Tuning an antibody Fv against a bacterial response regulatory domain

The target was a bacterial response regulatory domain-containing protein: MEKPIRILAVDDEESFTFFVKLNLESNTMHDFKILTANRGEEGLKMAKIYKPDLILLDVMMPDMSGAEVAEELLLDDRTKNIPIIFITALVKRDEVKNDSGTVGGREFMAKPVSKEELVKRIETTLHLNQG

The starting Fv, numbered sequentially along each chain, was: VH: DVQLQESGPSLVKPSQTLSLTCSVTGDSVTDDVWSWIRKFPGNRLEYMGFVDLDGDTDYNPSLKSRISITRDTSKNQYYLDLNSVTTEDTATYYCANEEGDYWGQGTLVTVSA VL: DIVLTQSPATLSVTPGNSVSLSCRASQSIRRLVHWYQQKSHESPRLLIKYATERASGIPSRFSGSGSGTDFTLSINSVETEDFGMYFCQQLRDDPWTFGGGTKLEIK

Backbone model:
């Protein structure tokens, strides 16, 4: 059996993680399975245990920031190669080029995001349309 | 409703392999991450390891040379094998899902000559 | 291995009173700690996730706090069904170790 594409959404806004789950799991072209976490530390543990194919990661979270989550993921062989798309309300333009801690371009999306933007960015990041 | 039940021998001789089965009902064994935990006399708990959604395993390093956790999707079961046991392996063994929402009742295994 | 030290080892309390149970980690585990209850002849029961989040179905008299190395499980107005063992577990580093437990008993 084909296994689903696992995506972990980490965002302290429950309405946003619900939006992601609803809109991605209804997709008819891809078999997406959405795991959700509303705390950064929960997201970190879930990434290690569930081995998602991609992480959608909020930058601004109260307990553990998206940057701190990403740093921890890079330290563990089980998770260091999982692609991350950062999602934030704060970025009007790409401010993270040449970030000394993340040289080579972190993927960002600005909130609000449409269902179509989410799917397209996921397809690009995971190379799903490259036969 | 998810239920877990451990089964296997209650007495194992030193140097043998301790083999336990966890039977899962109310859910598919492929739909969660499944663990083995044991409780020694004196109330010390030890996390032994898990089998994940893909059938891959993660083991407590102290047990890594002796432990095997496997699953059988057709029987909806997962298993613990612990090789080369000693009396120090006497414990109550529990199966549980990784989040800890569902536990078996536990089974006491005594290792004695 | 990360060592979790629980104190006190035994805590005697009259039903209706409130208690606090301590778990101290040998190094920072941020908030990656769970608390479990185990009554006599029962399996462990998850109470608190990630230091502060009550598990599903857990009464509000249970609460957790702490970050870093020092964690507390609080039980307001202990009920007779609350007597038993309490364990903390860290989830920061392999192996996921447990504390030695606190026995809560009737005074």
């Amino acid at each position: 059996m084909e296994k689903p594409i696992r995506i972990l959404a980490v965002d302290d806004e429950e309405s946003f993680t619900f939006f992601v789950k609803l809109n991605l799991e209804s997709n008819t072209m891809h078999d997406f399975k959405i795991l959700t976490a509303n705390r950064g530390e929960e997201g970190l543990k879930m990434a290690k245990i569930y081995k998602p194919d991609l992480i959608l990661l909020d930058v601004m979270m109260p307990d553990m920031s998206g940057a701190e989550v990403a740093e921890e993921l890079l330290l563990d062989d089980r998770t260091k190669n999982i692609p991350i798309i950062f999602i934030t309300a704060l970025v009007k333009r790409d401010e993270v080029k040449n970030d000394s801690g993340t040289v080579g371009g972190r993927e960002f999306m600005a909130k609000p995001v449409s269902k179509e933007e989410l799917v397209k960015r996921i397809e690009t990041t995971l190379h799903l349309n490259q036969g | 409703d998810v239920q877990l039940q451990e089964s296997g021998p209650s007495l194992v001789k030193p140097s043998q392999t301790l083999s336990l089965t966890c039977s899962v009902t109310g859910d598919s064994v492929t739909d969660d991450v499944w663990s083995w935990i044991r409780k020694f006399p004196g109330n010390r708990l030890e996390y032994m390891g898990f089998v994940d959604l893909d059938g891959d395993t993660d083991y407590n390093p102290s047990l890594k040379s002796r432990i095997s956790i496997t699953r059988d999707t057709s029987k909806n079961q997962y298993y613990l094998d612990l090789n080369s046991v000693t009396t120090e392996d006497t414990a109550t063994y529990y199966c549980a899902n990784e989040e800890g929402d569902y536990w078996g009742q536990g089974t006491l295994v005594t290792v004695s000559a | 291995d990360i060592v979790l030290t629980q104190s006190p080892a035994t805590l005697s309390v009259t039903p209706g009173n409130s208690v606090s149970l301590s778990c101290r980690a040998s190094q920072s585990i941020r908030r990656l700690v769970h608390w479990y209850q185990q009554k006599s002849h029962e399996s462990p029961r998850l109470l608190i996730k990630y230091a502060t989040e009550r598990a599903s179905g857990i009464p509000s008299r249970f609460s957790g706090s702490g970050s870093g190395t020092d964690f507390t499980l609080s039980i307001n107005s202990v009920e007779t069904e609350d007597f038993g063992m309490y364990f903390c577990q860290q989830l920061r580093d392999d192996p996921w170790t447990f504390g030695g437990g606190t026995k809560l008993e009737i005074k």

All structures and outcomes here came from computational prediction, and none was confirmed by experiment.

Round 1 combined VH D56N, VH E98F and VL L32I, and greatly underperformed the starting design in silico. VH Glu98 had formed a salt bridge with target Lys45, which phenylalanine could only lean against, and VH Asn56 gave up the bridge to target Lys51. VL Ile32 met target Glu41 as leucine had. Taking acidic partners from the lysines was the likely cost, and the start remained the baseline.

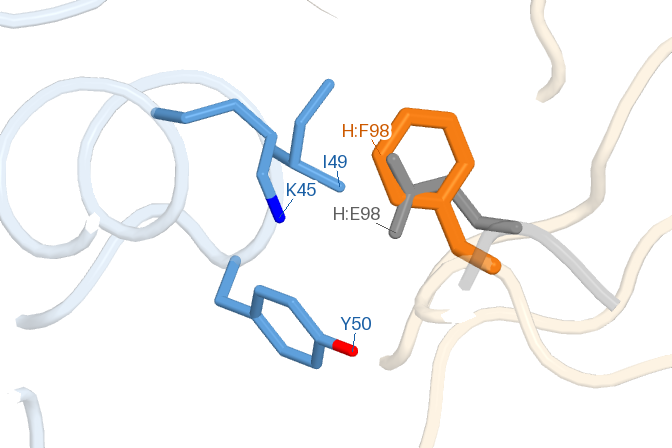
VH E98F with target Lys45, Ile49 and Tyr50, showing the old side chain in gray, the new in orange and target residues in blue. In every panel, a dashed line is a polar contact in that particular model; the text goes by what most predictions agree on, which may be fewer bonds.

Round 2 made VH L53M, D58E and E99Q, which together were superior by the score and became the baseline. VH Gln99 rested against target Tyr50, which glutamate had only grazed, and VH Asp32 and Glu98 gained hydrogen bonds to that tyrosine. VH Met53 kept leucine's contacts, while VH Glu58 lost the bridge to target Arg78. Closer engagement of the tyrosine may have outweighed that loss.

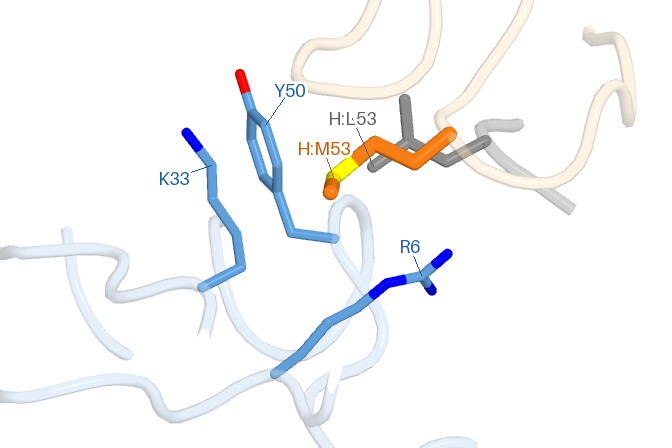
VH L53M with target Arg6, Lys33 and Tyr50.

Round 3 paired VH D54N with VL E53D and was inferior by the score, so neither was kept. VH Asp54 had bridged target Lys3, Arg6 and Lys51, whereas asparagine managed only a hydrogen bond to the arginine. VL Asp53 bridged target Arg39 but stayed near the like-charged target Glu42. The basic cluster probably favored a full negative charge.

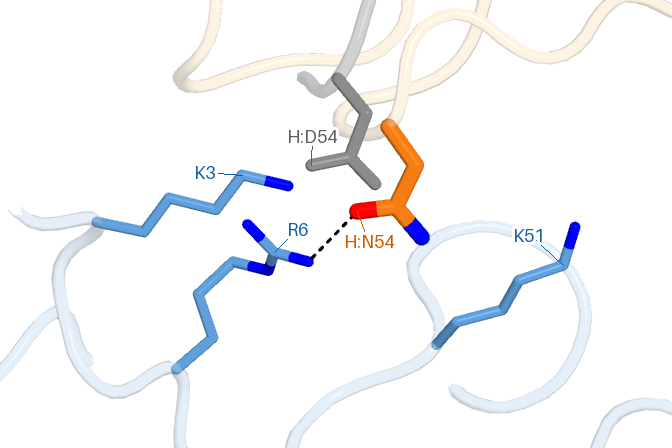
VH D54N with target Lys3, Arg6 and Lys51.

Round 4 introduced VL R31T and L32A, outperformed the baseline in silico, and was carried forward. VL Ala32 settled against target Glu41, which leucine had been merely brushing, while VL position 31 stayed marginal. Next door, VL Arg30 gained a salt bridge to target Glu72. Smaller side chains may have let this loop seat better.

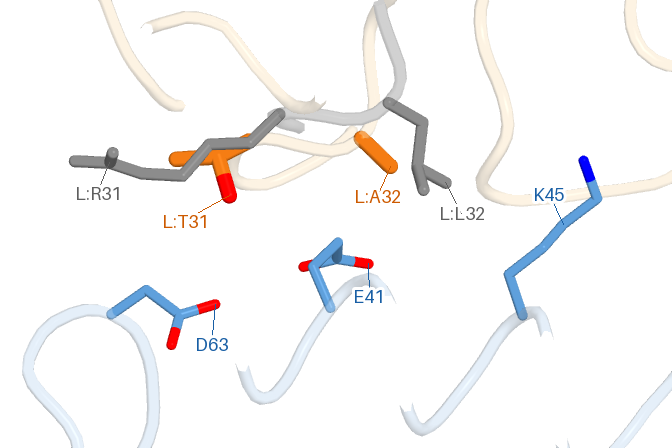
VL R31T and L32A with target Glu41, Lys45 and Asp63.

Round 5 tried VH M53I, VL R30G and VL Y50G, giving a design far less likely to bind, by the model. The glycines erased VL Arg30's bridges to target Glu41 and Glu72 and VL Tyr50's packing on target Arg39, Glu41 and Glu42. VH Ile53 kept target Tyr50 but lost target Arg6 and Lys33, and the binder shifted position. No single loss could be blamed, and all three replacements were dropped.

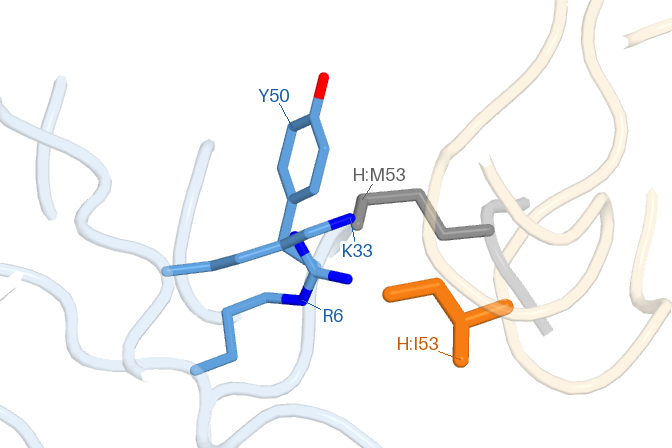
VH M53I with target Arg6, Lys33 and Tyr50.

Round 6 brought VH M53L, VH E98T and VL L91D, proved superior by the score, and became the baseline. The salt bridge to target Lys45 changed hands: VL Asp91 supplied it where leucine had offered only packing, and VH Thr98 traded glutamate's bridge for a backbone hydrogen bond. VH position 53 regained its original leucine. Elsewhere, VH Gln99 reached target Ile49 and VL Thr31 gained a backbone hydrogen bond with target Glu41. A better-placed acid plausibly contributed.

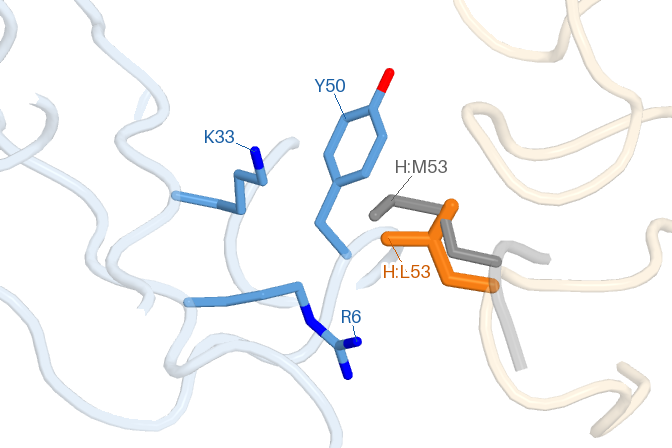
VH M53L with target Arg6, Lys33 and Tyr50.

Round 7 tested VH D56W, VL R30T and VL Y50L, which underperformed severely in silico and were discarded. VH Trp56 found no stable partner where aspartate had bridged target Lys51. VL Thr30 replaced arginine's bridges with a hydrogen bond to target Glu41, while VL Leu50 retained tyrosine's partners. Lost charge pairing seemed the likeliest cause, although VL Arg92 picked up target Glu41 and Glu72.

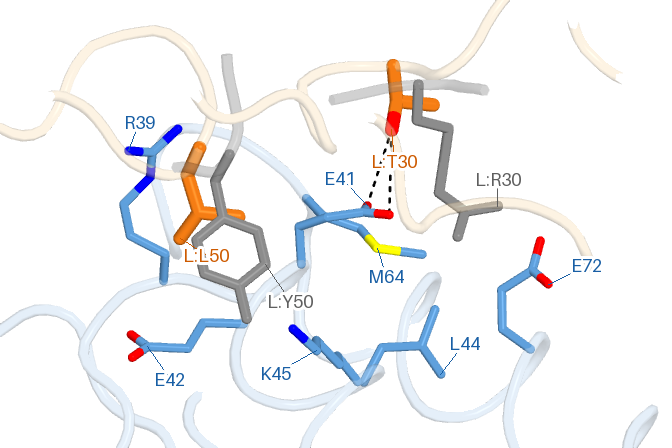
VL Y50L and R30T with target Arg39, Glu41, Glu42, Met64 and Glu72.

Round 8, VH L53Y with VL R30G, was far inferior by the score and left the baseline standing. VH Tyr53 preserved leucine's packing and added a hydrogen bond to target Arg6. VL Gly30, however, abandoned target Met64 and Glu72 and scarcely reached target Glu41. VL Arg92 again took over the bridges, apparently an inadequate substitute.

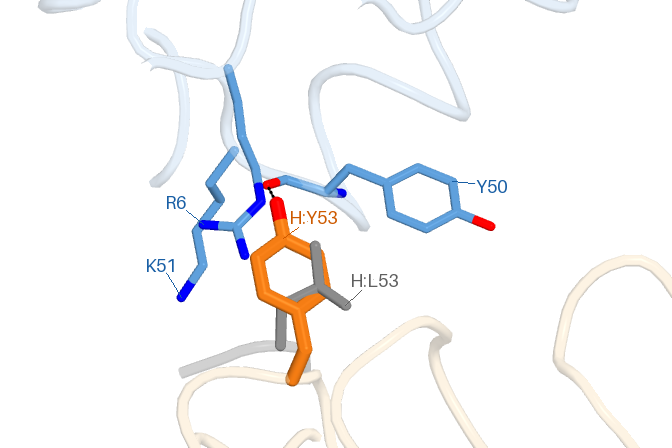
VH L53Y with target Arg6, Tyr50 and Lys51.

Round 9 combined VH D52T, VL A32L and VL Y50I, and was rejected as much less likely to bind, by the model. VH Thr52 lost the bridge to target Lys51, and VL Ile50 lost contact with target Glu41, which VL Leu32 still touched. VH Thr98 and Gln99 also came away from target Ile49, suggesting a looser fit across both chains.

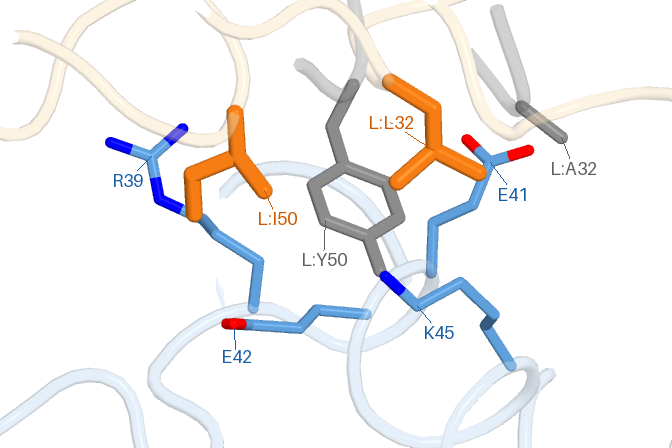
VL Y50I and A32L with target Arg39, Glu41, Glu42 and Lys45.

Round 10 made VL I29V, A55L and R92K and scored about level with the baseline, which was retained. VL positions 29 and 55 had little or no target contact before or after. VL Lys92 lost arginine's backbone hydrogen bond to target Lys48, while VL Lys49 gained a bridge to target Glu42. These changes were perhaps minor or offsetting.

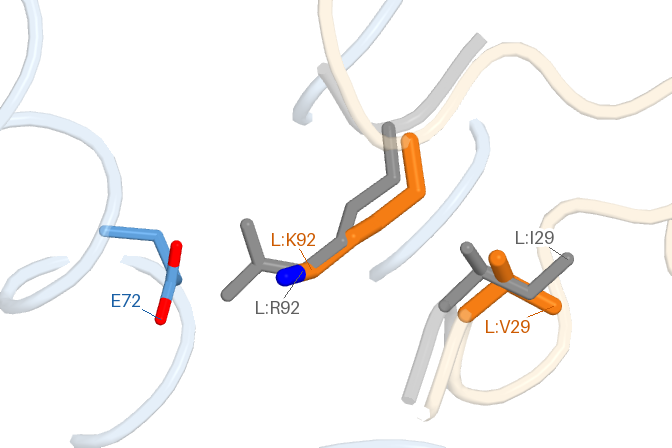
VL R92K and I29V with target Glu72.

Round 11 introduced VH F50I, VL R30S and VL T31V, underperformed in silico, and was set aside. VH Ile50 no longer reached target Ile49 as the aromatic ring had. VL Ser30 hydrogen-bonded to target Glu41 but could form no salt bridges, and VL Val31, lacking threonine's hydroxyl, merely rested against that glutamate. Weaker polar pairing with this acidic patch probably mattered.

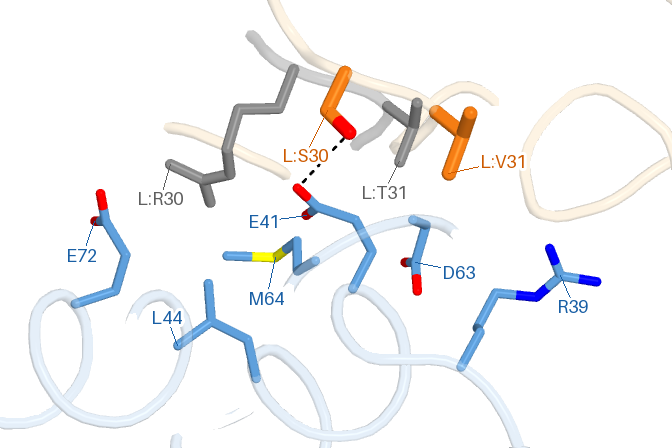
VL R30S and T31V with target Glu41, Asp63, Met64 and Glu72.

Round 12 paired VH D52Y with VH D54E and was about as likely to bind, by the model, so the baseline stayed. VH Tyr52 exchanged a salt bridge for packing on target Ile49 and Lys51 and a hydrogen bond to target Arg78. VH Glu54 still bridged target Lys3 and Arg6, though no longer Lys51. That target lysine could apparently spare these bridges, perhaps because VH Asp56 remained and the tyrosine compensated.

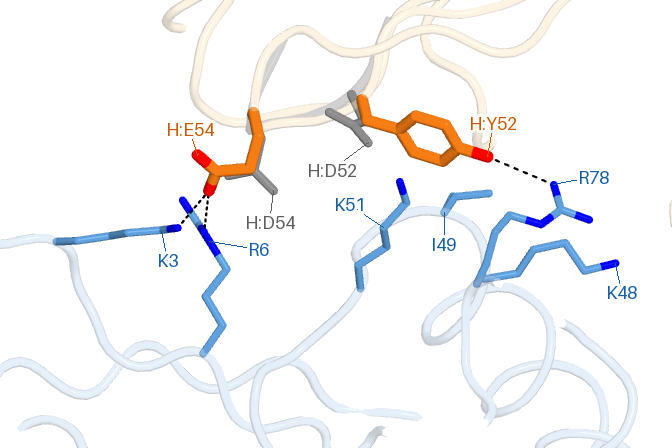
VH D52Y and D54E with target Lys3, Arg6, Ile49, Lys51 and Arg78.

Round 13 tried VH L53F, VL R30K and VL A32N, which were far inferior by the score and were not kept. VL Lys30 held the bridge to target Glu72 but lost the one to target Glu41, along with packing on target Met64. VH Phe53 and VL Asn32 kept their predecessors' partners. Arginine's broad guanidinium group may span the two acids better, though the contacts hardly explained so large a drop.

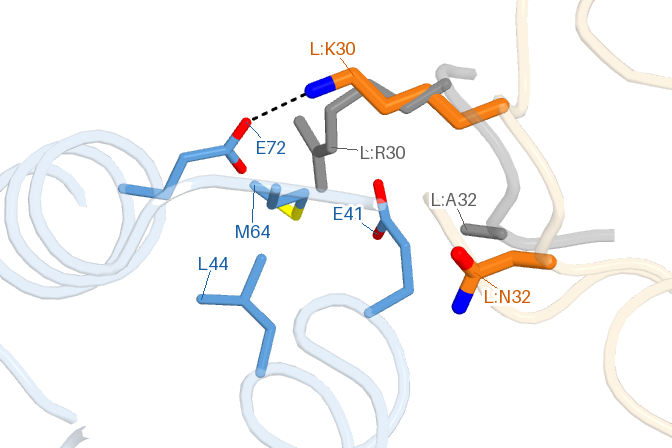
VL R30K and A32N with target Glu41, Leu44, Met64 and Glu72.

Round 14 tested VH F50V, VL T31P and VL D94S and greatly underperformed in silico, leaving the baseline unchanged. VH Val50 lost target Ile49, and VL Ser94 lost the bridge to target Arg78. VL Pro31, with neither a backbone NH nor a hydroxyl, forfeited hydrogen bonding to target Glu41. Any of these could have contributed.

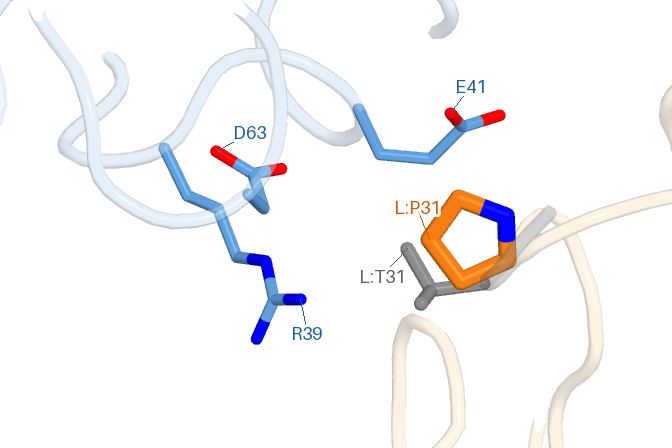
VL T31P with target Arg39, Glu41 and Asp63.

The best design overall came from round 6 and was far superior to the start by the score. It carried VH D58E, E98T and E99Q with VL R31T, L32A and L91D: VH: DVQLQESGPSLVKPSQTLSLTCSVTGDSVTDDVWSWIRKFPGNRLEYMGFVDLDGDTEYNPSLKSRISITRDTSKNQYYLDLNSVTTEDTATYYCANTQGDYWGQGTLVTVSA VL: DIVLTQSPATLSVTPGNSVSLSCRASQSIRTAVHWYQQKSHESPRLLIKYATERASGIPSRFSGSGSGTDFTLSINSVETEDFGMYFCQQDRDDPWTFGGGTKLEIK

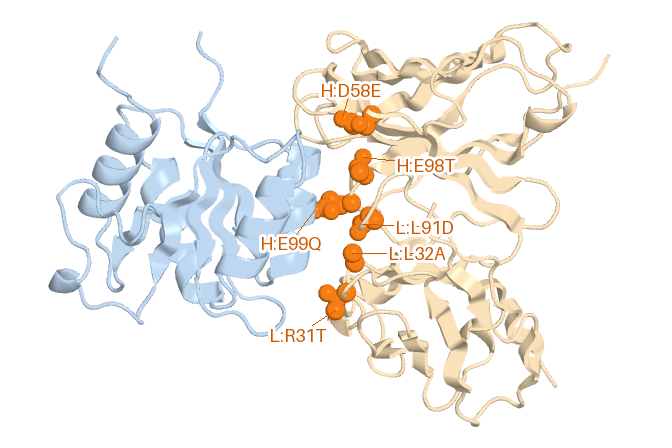
The final complex, with the target pale blue, the binder pale orange and side chains that differ from the start as orange spheres.

The predictions favored a binder that matched this target's charges patch by patch. That meant an acid at VH 54 for target Lys3 and Arg6, and aspartates at VH 56 for target Lys51, VL 91 for target Lys45 and VL 94 for target Arg78. The acidic patch of target Glu41 and Glu72 was best served by VL Arg30, beside a hydrogen-bonding VL Thr31 and a small VL Ala32, with the ring of VL Tyr50 covering target Arg39, Glu41 and Glu42. Around target Ile49 and Tyr50, the favored side chains were uncharged: VH Val33, Phe50, Leu53, Thr98 and Gln99, and VL Trp96.

The predictions disfavored designs that neutralized VH 54 or 56, removed the aromatic ring at position 50 of either chain, or replaced VL Arg30, even with lysine. Because replacements always came in groups, each single-position preference remained an inference.